User: Which surface of the target does this minibinder cover? The target is the GAIN-B domain of human adhesion G-protein coupled receptor V1.

Target: SILALHWYPQQINGHKFEGKEGDYIRIPERLLDVQDAEIMAGKSTCKLVQFTEYSSQQWFISGNNLPTLKNKVLSLSVKGQSSQLLTNDNEVLYRIYAAEPRIIPQTSLCLLWNQAAASWLSDSQFCKVVEETADYVECACSHMSVYAVYARTDNLS

Starting binder: MLDVENLTIDEAIDYIFEKLQAKGFPYFGLKVEIEEKDGKTTYKGYIQKYDKNGNKIEEAYLAKVKTPKEAAEIFLEKAEKELQ

Predicted structure:
């Protein structure tokens, strides 16, 4: 499912895109420059923001095809905007729910899709788990990207 | 008009938005539901109107099509009518 919006920056900043099953991406409050001076100068234009919810990772063929939580992938992009975000409290939050309550794995990972490498990237410099419960994993990322959560099986031998 | 046999749905959406932006429509959304079954893909399009606070005021069904080219053409035509 794709949702593409033609909105002004102040409508996009802070917005929460929610999928059919409650999985979501929240845009930070300062993703886009909101300038009254740009509006007054007649330079303000709407931006195209796109939220996509994939029901599986089948669209992301990889040599390290990691099992994702609920096999769910979420995507966020803004046309013409750099994928890199401002640091500090200006991160993208996303949450992916499990299909059923689970025993919390010790090593759940926030994943970003790396198109150049055709693989999922797990790097705490870019994304980190900020909350994890039996029901979901929530990640904070310094980049707009394609997101997933690796849910390692708790089936240790 | 786009002359592409291999247009992707993302490219079709970009095309639609370029044309709608040129006409000056603010505060809208395009929702595309994609279904793949038995090697067949369909695309259902919806146009959404929003207020300045981001609340959805209206959603109207546009069409169900089988290719991104049809999406670019038909969703745009119908969205223009709905946004006027």
């Amino acid at each position: 499912s794709i949702l593409a919006l033609h909105w002004y920056p102040q409508q996009i900043n802070g917005h929460k895109f929610e999928g059919k099953e409650g999985d979501y991406i929240r845009i930070p409050e300062r993703l886009l420059d909101v300038q009254d001076a740009e509006i007054m100068a007649g330079k303000s234009t709407c931006k195209l923001v796109q939220f996509t919810e994939y029901s599986s990772q089948q669209w992301f063929i990889s040599g390290n095809n990691l099992p994702t939580l609920k096999n769910k992938v979420l995507s966020l992009s803004v046309k013409g905007q750099s994928s890199q975000l401002l640091t500090n409290d200006n991160e993208v939050l996303y949450r992916i729910y499990a299909a059923e309550p689970r025993i919390i794995p010790q090593t759940s990972l926030c994943l970003l899709w790396n198109q150049a490498a055709a693989s999922w990237l797990s790097d705490s410099q870019f994304c980190k788990v900020v909350e994890e419960t039996a029901d979901y994993v929530e990640c904070a990322c310094s980049h707009m990207s394609v997101y997933a959560v690796y849910a390692r099986t708790d089936n240790l031998s | 008009m786009l002359d592409v046999e291999n247009l992707t749905i993302d490219e079709a959406i970009d095309y639609i938005f370029e044309k709608l932006q040129a006409k000056g429509f603010p505060y809208f959304g395009l929702k595309v539901e994609i279904e793949e079954k038995d090697g067949k893909t369909t695309y259902k399009g919806y146009i959404q109107k929003y207020d300045k606070n981001g609340n959805k005021i209206e959603e109207a069904y546009l069409a169900k099509v089988k290719t991104p080219k049809e999406a670019a053409e038909i969703f745009l035509e119908k969205a223009e009518k709905e946004l006027q």

Advisor: It covers the target's first strand and the residues around it. The binder's first strand pairs with target Ile2, Ala4 and His6 through backbone hydrogen bonds. Its first helix lies over those residues and reaches target Leu48, Gln50 and Lys79, while its second strand meets target Leu5 and Trp7. All structures and outcomes here are computed predictions of the interface, untested by experiment.

User: What happens on changing binder glycine 54 to tyrosine?

Advisor: The mutation is predicted to be tolerated, with no real change. This loop glycine only grazes target Trp7 and Gln11, whereas tyrosine packs against both and hydrogen bonds to Gln11. Losses elsewhere, including the salt bridge from binder Glu18 to target Lys79, may offset that gain. The starting design stays.

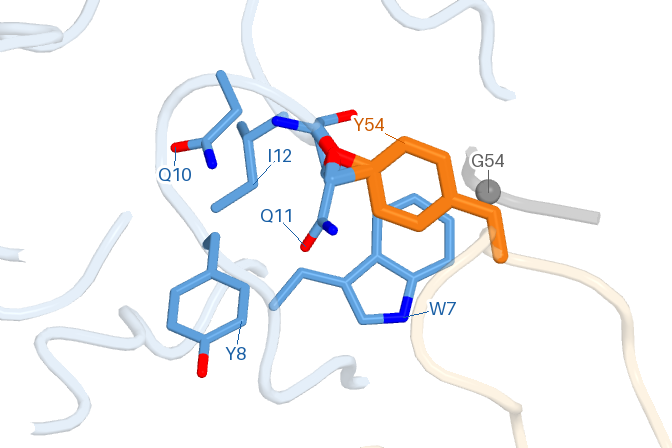
Glycine 54 to tyrosine near target Trp7 and Gln11, with the old side chain gray, the new one orange and target residues blue. Here and below, any dashes link polar atoms that lie close in one sampled model; the text counts only contacts that most of the models share.

User: And isoleucine 13 to phenylalanine, in the first helix?

Advisor: It is predicted to be tolerated, without benefit, and is not kept. Isoleucine rests on target Ile2, and the larger ring also reaches Ala4. However, binder Phe17 loses target Leu5 and the Glu18 salt bridge opens, suggesting an even trade.

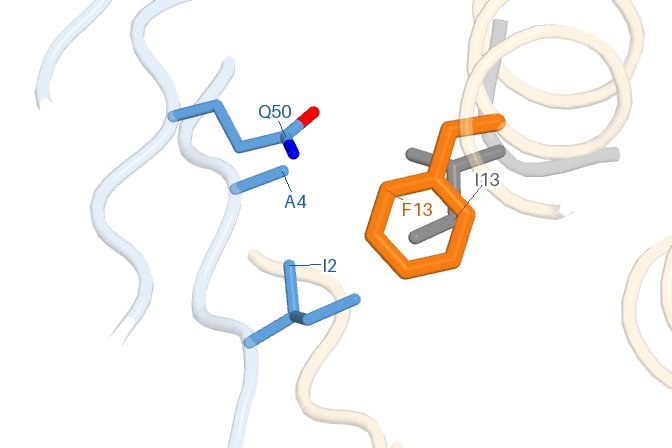
Isoleucine 13 to phenylalanine, with target Ile2, Ala4 and Gln50.

User: What about aspartate 10 to threonine, in the same helix?

Advisor: This is predicted to be damaging, so aspartate stays. Binder Asp10 hydrogen bonds to target Gln50, which threonine hardly reaches. The carboxylate probably meets the glutamine amide better than a hydroxyl held closer to the backbone can.

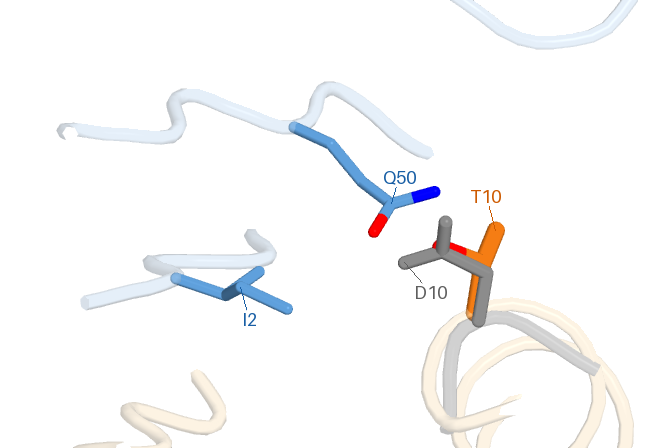
Aspartate 10 to threonine, with target Ile2 and Gln50.

User: How does glutamate 18 to tyrosine fare?

Advisor: The design comes out level, so the mutation is predicted to be tolerated but is not carried forward. This helix position gives up its salt bridge to target Lys79, and tyrosine finds no lasting partner. The charge pair therefore seems dispensable.

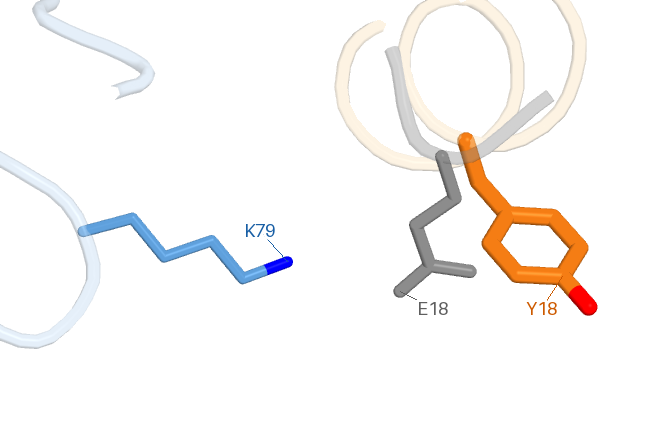
Glutamate 18 to tyrosine, with target Lys79.

User: What does glutamine 48 to arginine do in the second strand?

Advisor: It is predicted to be tolerated and neutral, leaving the starting design in place. Glutamine skims target Leu3 and Leu5, while arginine's longer chain lies against Leu3. Binder Ile34 meanwhile loses target Ile2, perhaps cancelling the gain.

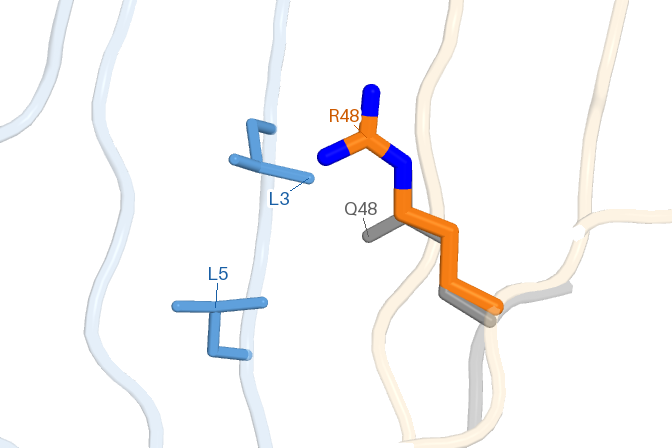
Glutamine 48 to arginine, with target Leu3 and Leu5.

User: Suppose the helix takes aspartate 14 to leucine, glutamate 18 to tyrosine and glutamine 21 to leucine together?

Advisor: The combination is predicted to be severely damaging and is dropped. Beforehand, binder Asp14 lies just within reach of target Leu48 and Lys79, Glu18 pairs with Lys79, and Gln21 rests on target His6. Afterwards the binder cannot be placed reliably, so there are no new contacts to interpret. The tyrosine is tolerated alone, which points to one or both leucines, or to replacing so many polar residues at once.

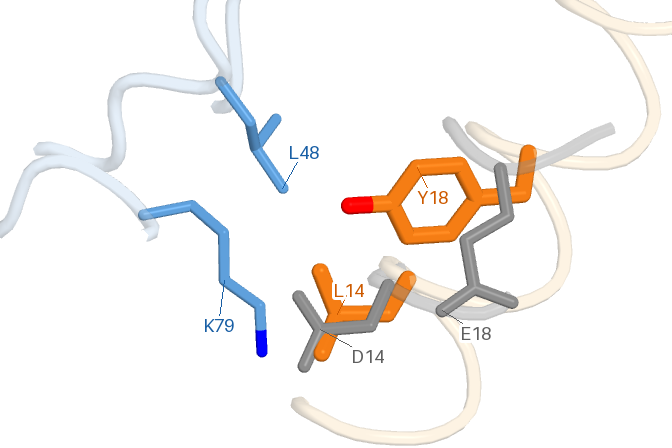
Aspartate 14 to leucine and glutamate 18 to tyrosine, with target Leu48 and Lys79.

User: And phenylalanine 25 to leucine, in the loop after that helix?

Advisor: This is predicted to be slightly advantageous and gives the best design so far. Either residue hydrogen bonds through its backbone to target His6. Neighbouring binder Pro26 now settles against target Tyr8, though the Glu18 salt bridge is lost. The smaller side chain may let the loop sit differently.

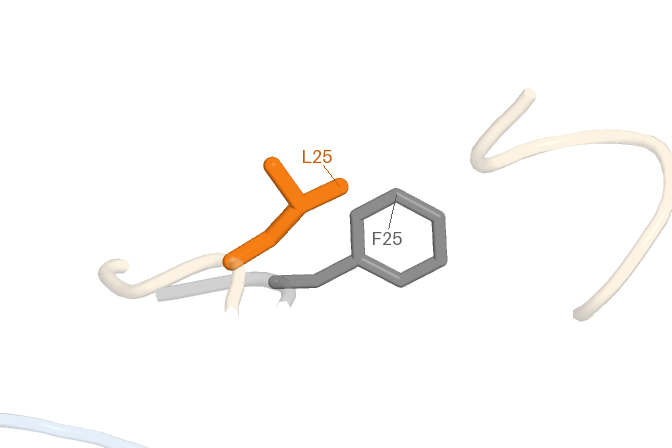
Phenylalanine 25 to leucine, with no target residue near enough to draw.

User: With Leu25 in place, what of aspartate 10 to glutamate, tyrosine 50 to phenylalanine and threonine 67 to serine?

Advisor: Together they are predicted to be damaging, and none is kept. Glutamate retains the charge but loses the hydrogen bond to target Gln50. Phenylalanine covers target Leu5 and Trp7 as tyrosine does, and loop position 67 has no stable target contact either way. The lost bond is a plausible cause, echoing threonine at position 10, but this design does not isolate it.

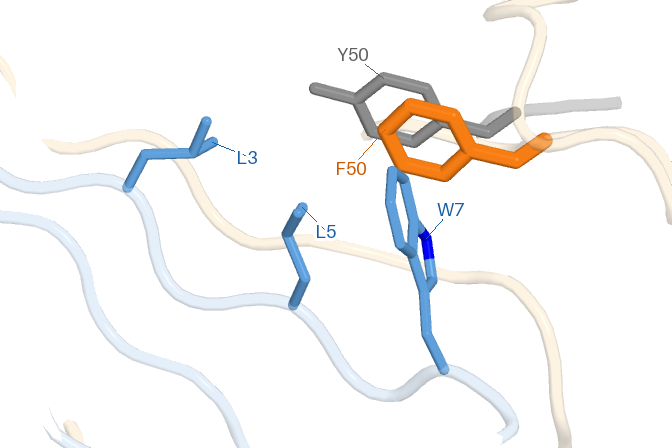
Tyrosine 50 to phenylalanine, with target Leu3, Leu5 and Trp7.

User: How about tyrosine 27 to asparagine, in the first strand?

Advisor: Asparagine is predicted to be advantageous and joins Leu25 in the best design so far. The backbone pairing with target His6 survives, while packing against target Tyr8 and Gln11 gives way to a hydrogen bond to Gln11. A compact amide appears to suit that polar neighbour better than a large ring.

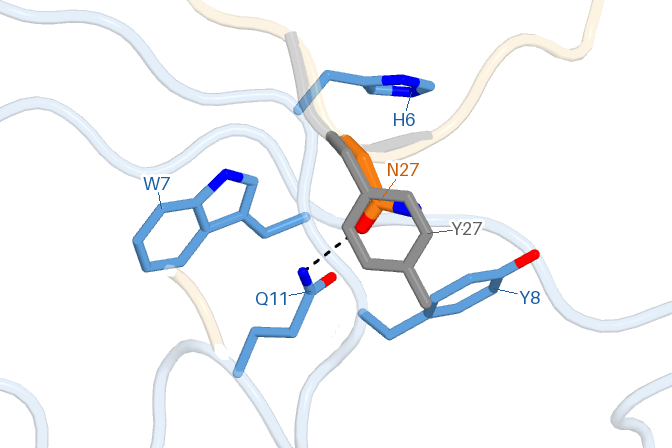
Tyrosine 27 to asparagine, with target His6, Trp7, Tyr8 and Gln11.

User: Next door, what does proline 26 to tyrosine do?

Advisor: It is predicted to be damaging, so proline remains. Tyrosine leaves proline's partner, target Tyr8, for His6, Lys43 and Cys46, and hydrogen bonds to the Lys43 backbone. Losing Tyr8, or proline's restraint on this loop, may cost more than the new contacts return.

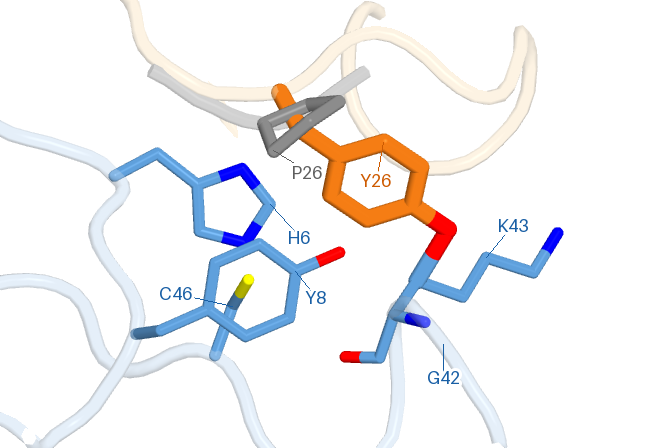
Proline 26 to tyrosine, with target His6, Tyr8, Lys43 and Cys46.

User: And tyrosine 50 to isoleucine?

Advisor: That mutation is predicted to be damaging and is set aside. Isoleucine still touches target Leu5 and Trp7, but binder Ile34 loses target Ile2, and the backbone of binder Asp51 loses its bond to target Gln11. A flat ring probably fits here better than a branched chain.

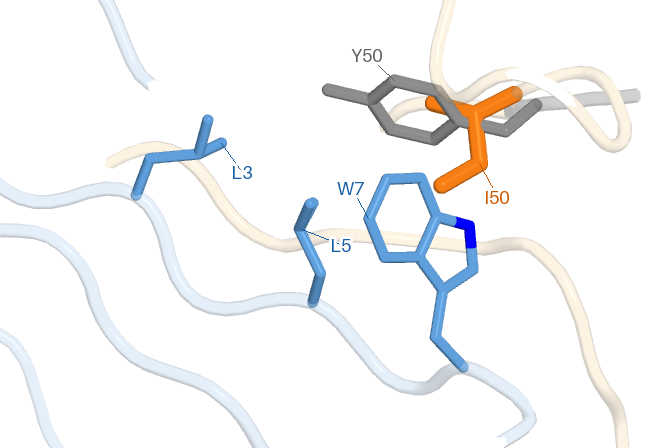
Tyrosine 50 to isoleucine, with target Leu3, Leu5 and Trp7.

User: What follows from leucine 30 to tyrosine, in the first strand?

Advisor: Leucine stays, because tyrosine is predicted to be damaging. Both pair with the backbone of target Ala4, so the local contact does not explain the result. Despite gains elsewhere, binder Asp10 loses its bond to target Gln50, possibly because the added bulk shifts the helix.

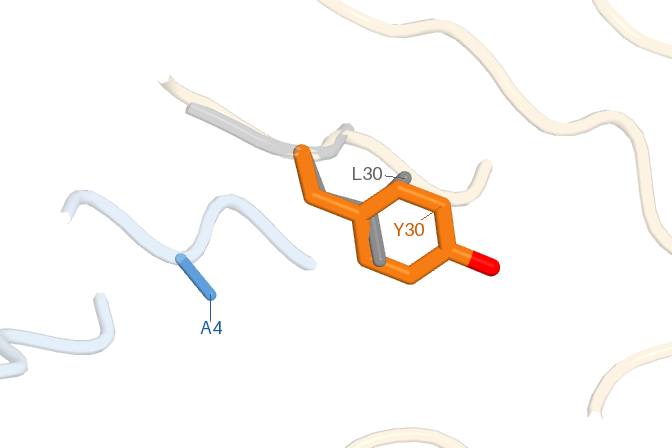
Leucine 30 to tyrosine, with target Ala4.

User: What if a design combines leucine 25 to serine, glutamate 33 to tyrosine and tyrosine 50 to phenylalanine?

Advisor: The set is predicted to be tolerated, making little difference, and is not adopted. Serine keeps the backbone bond to target His6, and phenylalanine keeps the packing on target Leu5 and Trp7. In the first strand, Tyr33 leans on target Ser1, which glutamate only brushes. Binder Pro26 loses target Tyr8, so gains and losses may be masking each other.

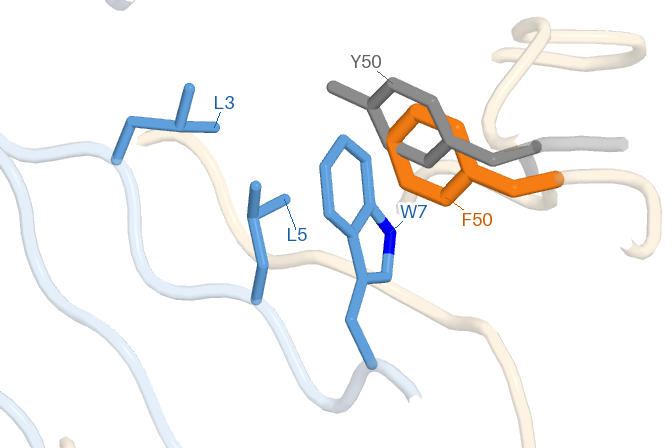
Tyrosine 50 to phenylalanine, beside target Leu3, Leu5 and Trp7.

User: How does valine 32 to isoleucine turn out?

Advisor: It is predicted to be slightly advantageous, and the best design so far now carries Leu25, Asn27 and Ile32. This strand position pairs with the backbone of target Ile2 as before. Farther away, the backbone of binder Lys52 gains a bond to target Gln11. The contacts do not reveal how the extra carbon helps.

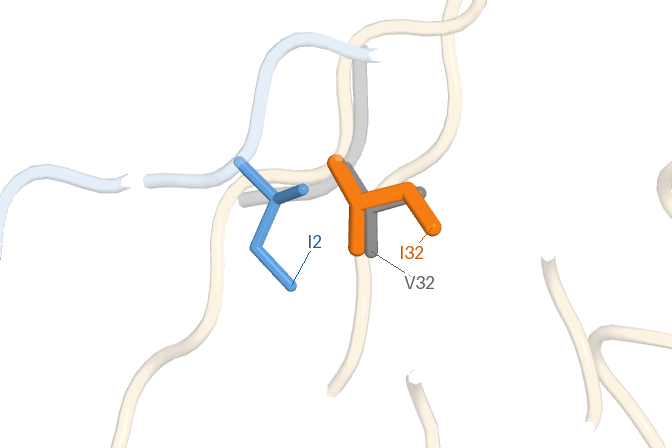
Valine 32 to isoleucine, with target Ile2.

User: And tyrosine 50 to leucine?

Advisor: Leucine is predicted to be damaging, so tyrosine is retained. It holds target Trp7 but lets go of Leu5, and the backbone bonds from binder Asn27 to target His6 and binder Asp51 to target Gln11 disappear. As with isoleucine, being hydrophobic seems insufficient without the breadth of a ring.

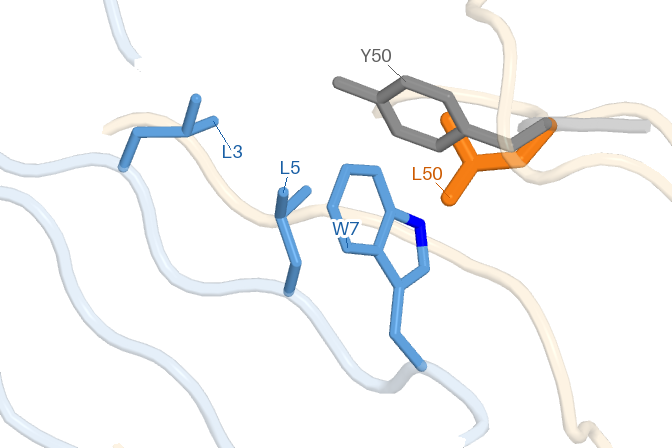
Tyrosine 50 to leucine, with target Leu3, Leu5 and Trp7.

User: What about glutamine 21 to aspartate, proline 26 to tyrosine and phenylalanine 28 to isoleucine together?

Advisor: They are predicted to be advantageous, and all are kept. On the helix, Asp21 preserves the packing against target His6 and adds a hydrogen bond, an interaction well suited to a carboxylate and histidine. On the strand, Ile28 maintains phenylalanine's backbone pairing and packing with His6. Binder Tyr26 now keeps target Tyr8 while reaching Cys46. Since that tyrosine is damaging alone, its surroundings seem to matter, but no single mutation can take the credit.

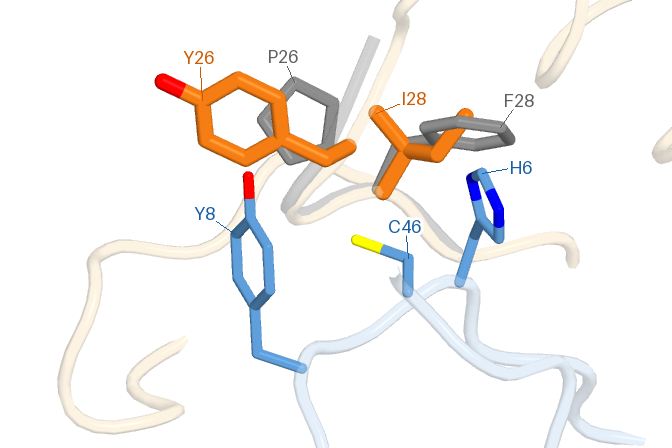
Phenylalanine 28 to isoleucine and proline 26 to tyrosine, with target His6, Tyr8 and Cys46.

User: Which design is best overall?

Advisor: That last one, carrying Asp21, Leu25, Tyr26, Asn27, Ile28 and Ile32. Together these mutations are predicted to be strongly advantageous over the start, though confidence in the modelled interface is moderate.

Final binder: MLDVENLTIDEAIDYIFEKLDAKGLYNIGLKIEIEEKDGKTTYKGYIQKYDKNGNKIEEAYLAKVKTPKEAAEIFLEKAEKELQ

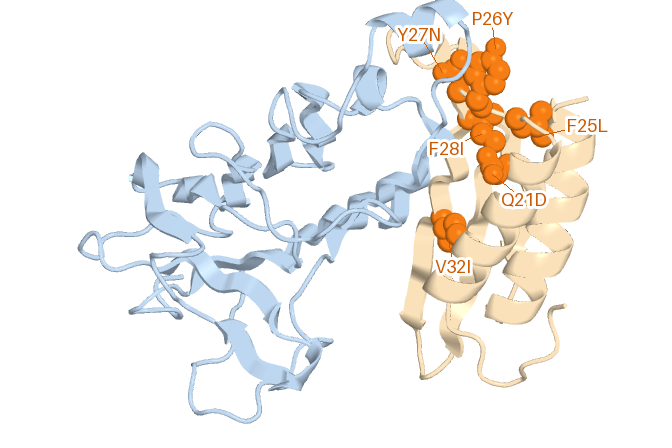
The whole final complex, with the target pale blue, the binder pale orange and side chains that differ from the start as orange spheres.

User: So what does this target want from a binder?

Advisor: The predictions favor a strand whose backbone, at binder positions 27, 28, 30 and 32, pairs with target His6, Ala4 and Ile2. Hydrophobic side chains support it: binder Ile9, Ile13 and Ile34 surround target Ile2, and binder Phe17 covers target Ala4, His6 and Leu48. They also favor an aromatic ring at binder position 50, across target Leu5 and Trp7, and short polar side chains that make hydrogen bonds: binder Asp10 to target Gln50, and binder Asn27 to target Gln11. Binder Asp21, Tyr26 and Ile28, around target His6 and Tyr8, are supported only as a set.

In the binder, the predictions argue against losing the Asp10 bond, putting leucine or isoleucine at 50 or tyrosine at 30, introducing Tyr26 alone, and making positions 14, 18 and 21 more hydrophobic together. Added contacts are worth judging by what they displace elsewhere.